Engineer: The target is the CSON014215 protein from Culicoides sonorensis.

Target sequence: MFLNKEARAEIVGPTVKYLTPGSTLKLICRVLQSTEKTAYIFWYHNNRMINYDMDRGINVSTEADFHNSELTILHANKEHSGNYTCVPQNSQPASTIVHIFKEVIFSESIQLLSKQVIAENVK

Starting nanobody, numbered sequentially: QVQLQESGGGLEQPGGSLRLSCATSGVLSSLDVMGWYRQAPGKQRELVATFPFGGRPEYADFVEGRFTISRDNAKNTVYLQMNGLRPEDTAVYYCHAVRADRYPPTVYEYWGQGTQVTVSS

Analyst: All structures and binding effects here are computed estimates that experiments would have to confirm.

Engineer: What does Phe53Leu do in the binder's CDR2?

Analyst: It is predicted to be advantageous. Phe53 only grazes the target's Tyr52, whereas leucine rests against it, perhaps because a smaller, branched side chain fits that ring more easily. This mutant becomes the current lead.

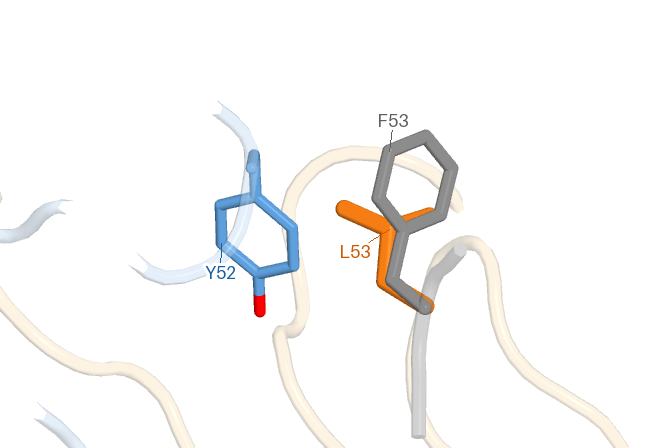
Phe53Leu beside Tyr52, with the old side chain gray, the new one orange and target residues blue. The close-ups each come from a single predicted structure, whose polar contacts are dashed; the text counts only contacts that most of the models share.

Engineer: What about Met34Val in CDR1 with Glu58Arg in CDR2?

Analyst: The pair is predicted to be advantageous, and both swaps carry forward. Neither residue at 34 keeps contact with the target. Arg58 lies against the target's Ala64 and Phe66, as glutamate does, and adds a hydrogen bond to the backbone of Thr62. That bond may explain the gain, though this mutant cannot separate the swaps.

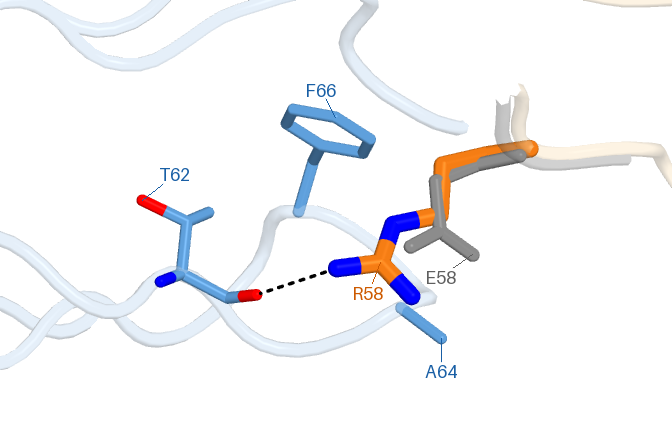
Glu58Arg with the target's Thr62, Ala64 and Phe66.

Engineer: And Leu53Arg together with Glu109Gln in CDR3?

Analyst: That is predicted to be severely damaging, so the current lead stays. Arg53 still meets the target's Tyr52. Gln109 keeps a hydrogen bond to the target's Gln89 but trades Tyr40 for Asn90. Elsewhere, the binder's Arg102 loses its backbone bond with the target's Met49, and Tyr103 leaves the target's Arg48, suggesting a loosened CDR3.

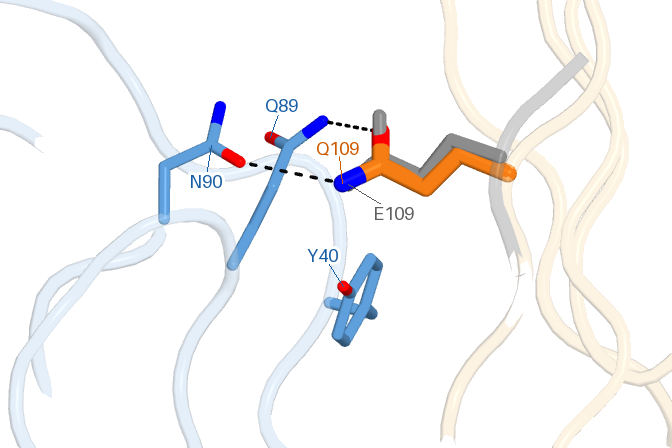
Glu109Gln with the target's Tyr40, Gln89 and Asn90.

Engineer: How does Gly55Arg in CDR2 fare with Asp101Glu and Pro104Arg in CDR3?

Analyst: These are predicted to be advantageous together, and all join the current lead. Arg55 reaches the backbone of the target's Asn51 and Val60, where glycine has no lasting contact. Light touches at 101 and 104 become backbone hydrogen bonds: both new residues bond to the target's Tyr44, and Arg104 also pairs with the backbone of Asn47. Replacing proline frees a backbone NH, which may help, but the credit is shared.

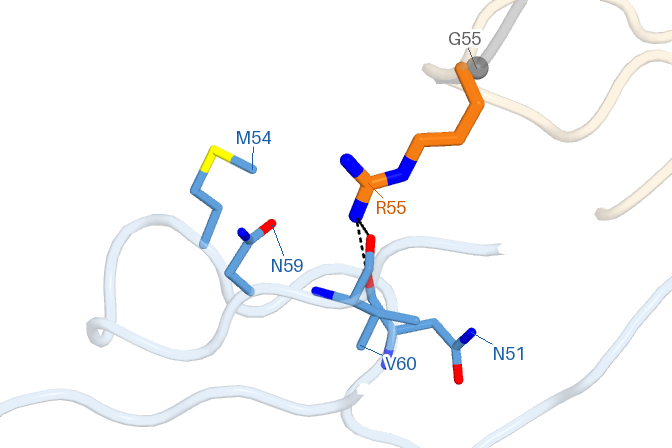
Gly55Arg with the target's Asn51, Met54, Asn59 and Val60.

Engineer: What happens with Leu53Arg alone?

Analyst: It is predicted to be tolerated, with no real change, and the current lead keeps leucine. Both side chains lie against the target's Tyr52, so arginine's long hydrocarbon stem can plausibly stand in for leucine.

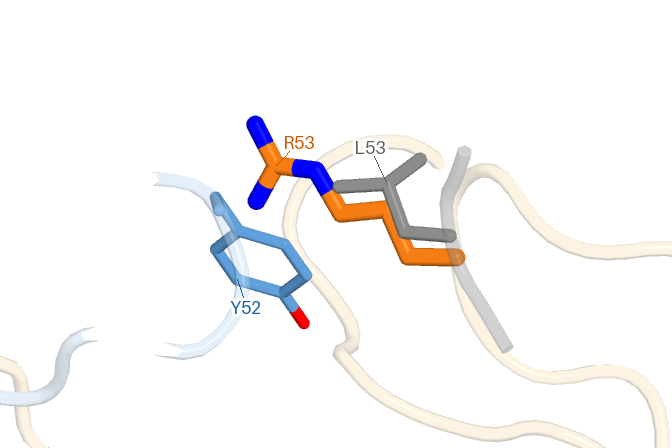
Leu53Arg beside the target's Tyr52.

Engineer: Suppose we combine Asp32Asn in CDR1, Tyr59Trp in CDR2 and Arg102Thr in CDR3.

Analyst: The combination is predicted to be damaging and is dropped. Asn32 stays against the target's Phe42, but its bond to Tyr52 now involves backbone. Trp59 only brushes the target's Phe66. Thr102 keeps the backbone pairing with the target's Met49 but no longer nestles against it, and the binder's Ala100 also loses Met49. Leaving that methionine less covered may be part of the cost.

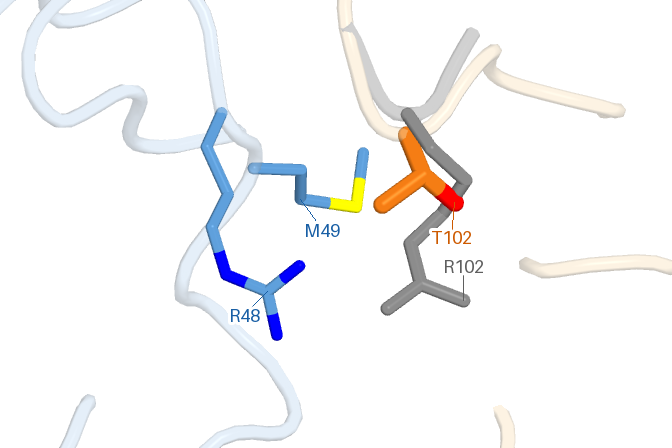
Arg102Thr with the target's Arg48 and Met49.

Engineer: What about Arg104Tyr and Pro105Glu in CDR3?

Analyst: A damaging effect is predicted, so neither is kept. Tyr104 retains the bond to the target's Tyr44 but loses the backbone pairing with Asn47. Glu105 stays against Tyr44 and gains a hydrogen bond to the target's Thr85. That apparently cannot offset the lost pairing or the loss of proline's rigidity.

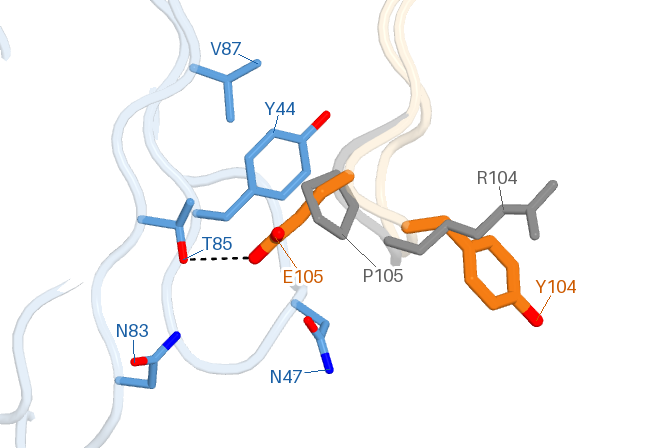
Pro105Glu and Arg104Tyr with the target's Tyr44, Asn47 and Thr85.

Engineer: And reversing the earlier swap with Val34Met?

Analyst: The reversal is predicted to be tolerated, making little difference, and valine stays. Neither residue engages the target, which suggests that Glu58Arg supplies the gain when those swaps come together.

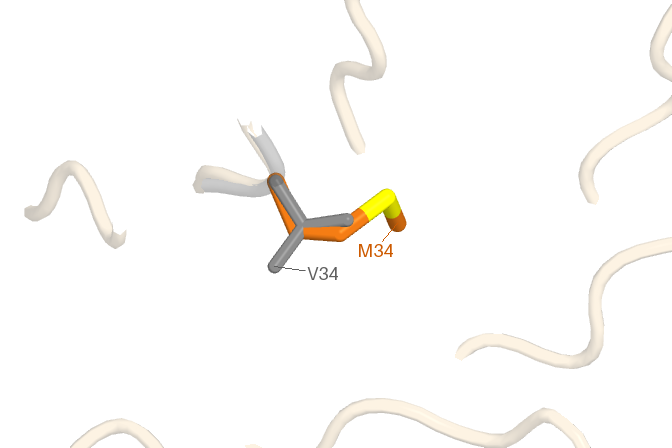
Val34Met, with no target residue close enough to be drawn.

Engineer: How do Val98Asn, Glu101Gln and Pro105Leu fare in CDR3?

Analyst: They are predicted to be heavily damaging and are discarded. The mutant has no reliably modelled placement, so its contacts cannot be read. In the current lead, Val98 touches the target's Tyr40 and Phe42, while Glu101 and Pro105 engage Tyr44. A polar amide may suit those rings poorly, but any of the swaps could be responsible.

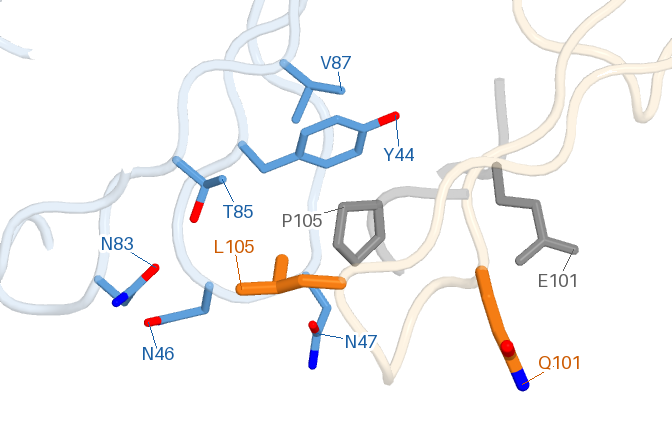
Pro105Leu and Glu101Gln with the target's Tyr44, Asn47 and Val87.

Engineer: What do Arg55Gln, Arg104Lys and Val107Ile do?

Analyst: This set is predicted to be tolerated, without a gain, so the current lead stands. Lys104 keeps arginine's backbone bonds to the target's Tyr44 and Asn47, and Ile107 sits on the target's Tyr40 and Phe42 as valine does. Gln55 loses the bonds to the target's Asn51 and Val60, which suggests they are dispensable.

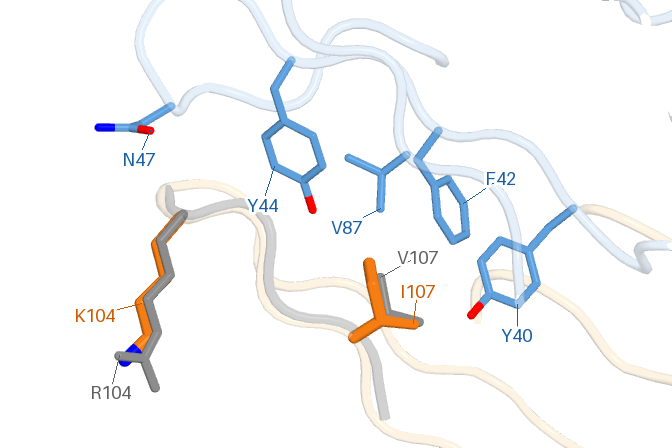
Val107Ile and Arg104Lys with the target's Tyr40, Phe42, Tyr44 and Asn47.

Engineer: And Leu53Glu, Arg58Thr and Glu101Gly?

Analyst: Together they are predicted to be strongly damaging, and none is kept. Glu53 hardly reaches the target's Tyr52; a carboxylate is generally a poor partner for a ring face. Thr58 touches the target's Ala64 but gives up Thr62 and Phe66. Gly101 retains its backbone bond to the target's Tyr44, though it may loosen the loop. The binder's Thr50 also loses its bond to the target's Ala39.

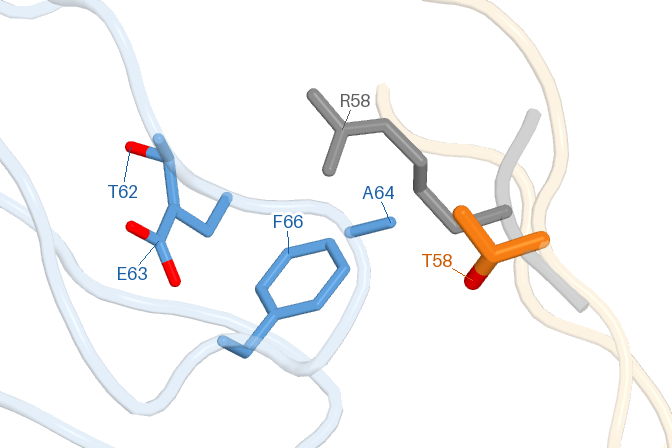
Arg58Thr with the target's Thr62, Ala64 and Phe66.

Engineer: What about Thr106Asn in CDR3?

Analyst: The prediction is that it is tolerated, leaving the current lead unchanged. Both residues merely skim the target's Tyr44, so this position seems to contribute little directly.

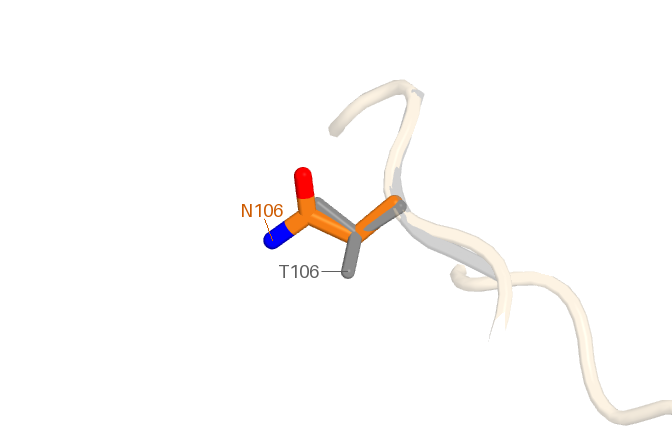
Thr106Asn, with no target residue near enough to be drawn.

Engineer: What happens with Asp32Phe and Glu101Val?

Analyst: They are predicted to be very damaging and are left out. Phe32 touches the target's Phe42 and Met49 but lacks aspartate's hydrogen bond to Tyr52. The binder's Val101 and Arg104 both lose their backbone bonds to the target's Tyr44. Extra hydrophobic surface seems a poor trade for these polar links.

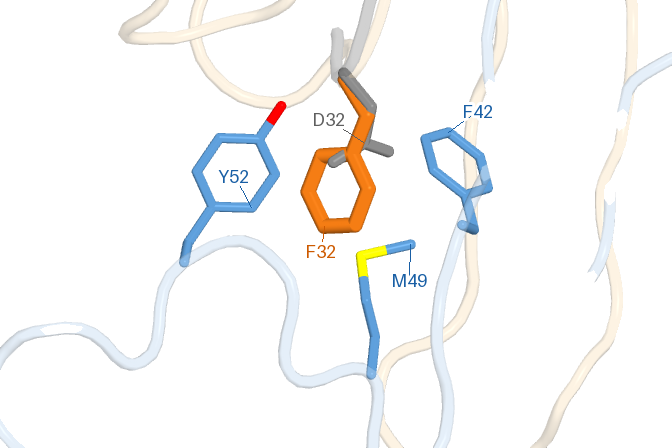
Asp32Phe with the target's Phe42, Met49 and Tyr52.

Engineer: And Val33Pro in CDR1 with Arg104Leu?

Analyst: This mutant is predicted to be severely damaging too, so the current lead holds. Pro33 touches the target's Ala39 and Tyr40 but gives up valine's contact with Phe42. The binder's Asp32 also leaves Phe42, and Thr50 loses its bond to Ala39, so proline may distort the neighborhood. Leu104 keeps the pairing with the target's Asn47 but loses the Tyr44 bond.

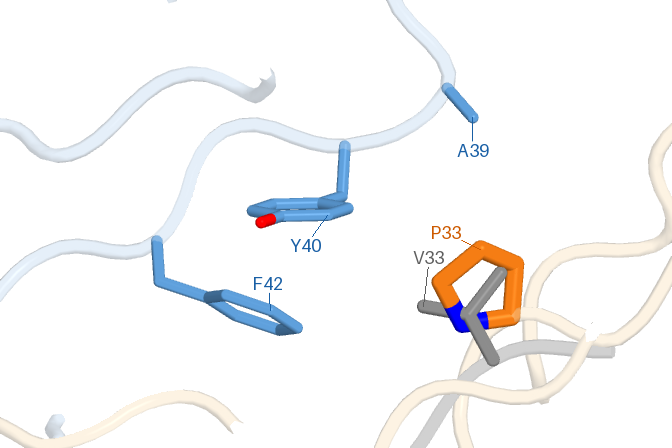
Val33Pro with the target's Ala39, Tyr40 and Phe42.

Engineer: What about Thr50Val and Tyr59Val in CDR2, plus Val98Ile and Pro105Gln?

Analyst: A heavily damaging result is predicted, and the set is dropped. No trustworthy binding arrangement emerges, so the cause is uncertain. Valine lacks the hydroxyl with which Thr50 can bond to the backbone of the target's Ala39. Isoleucine adds bulk beside the target's Tyr40 and Phe42, and glutamine removes the proline resting on Tyr44.

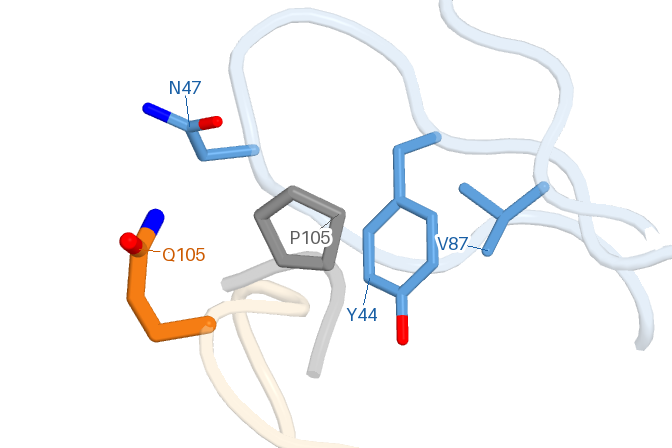
Pro105Gln, laid onto the earlier design's pose, with the target's Tyr44, Asn47 and Val87.

Engineer: How do Leu53Arg, Val98Ala, Thr106Val and Glu109Gln do together?

Analyst: They are predicted to be advantageous, making this mutant the current lead. Arg53 keeps the target's Tyr52, Ala98 keeps Tyr40 while releasing Phe42, and Val106 only skims Tyr44. Gln109 holds the hydrogen bonds to the target's Tyr40 and Gln89 and adds Asn90, plausibly because an amide both donates and accepts. Leu53Arg and Glu109Gln are predicted to be damaging in the earlier lead, so context seems to matter, perhaps through the revised CDR3 or the room alanine leaves.

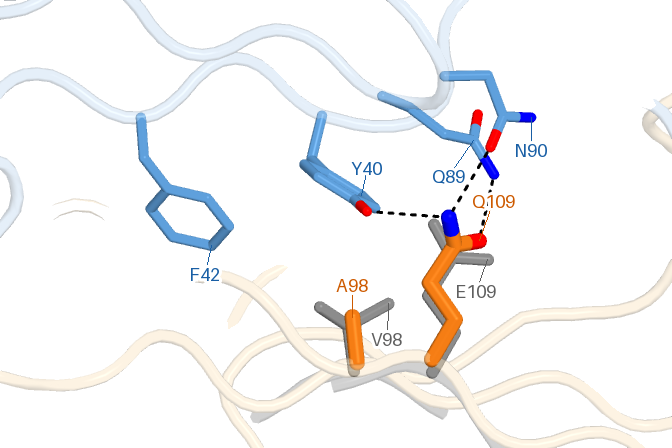
Glu109Gln and Val98Ala with the target's Tyr40, Phe42, Gln89 and Asn90.

Engineer: Which design is best overall?

Analyst: That last mutant, which is predicted to be far better than the start and has a confidently modelled interface.

Final sequence: QVQLQESGGGLEQPGGSLRLSCATSGVLSSLDVVGWYRQAPGKQRELVATFPRGRRPRYADFVEGRFTISRDNAKNTVYLQMNGLRPEDTAVYYCHAARAERYRPVVYQYWGQGTQVTVSS

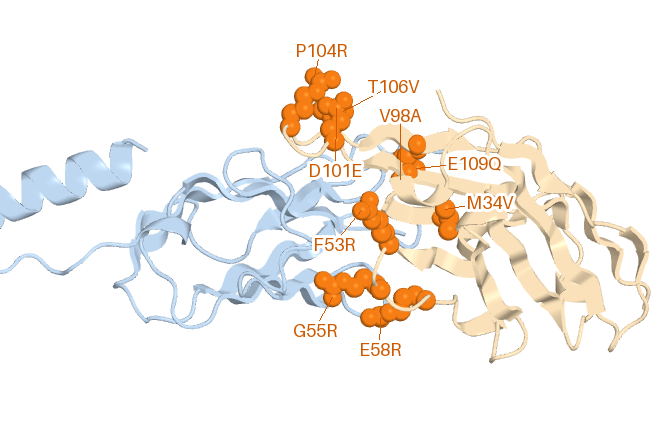
The whole final complex, with the target pale blue, the binder pale orange and side chains that differ from the start as orange spheres.

Engineer: What does this target want from a binder?

Analyst: The predictions favor compact nonpolar side chains at binder positions 33, 98, 100 and 107, covering the target's Tyr40 and Phe42. They favor a CDR3 whose backbone bonds to the target's Tyr44, Asn47 and Met49, with glutamate at 101, arginine at 102, arginine or lysine at 104 and proline at 105.

Around that core, they favor leucine or arginine at 53 against the target's Tyr52, and arginine at 58 against Phe66. The favored polar anchors are Asp32 to the target's Tyr52, Thr50 to Ala39 and, in this final context, Gln109 to Tyr40, Gln89 and Asn90. Positions 34, 55 and 106 look permissive.

The predictions argue against proline at 33, glutamate at 53, hydrophobic replacements at 32, 50, 101 or 104, and giving up Pro105, although each of those warnings comes from mutants with several swaps.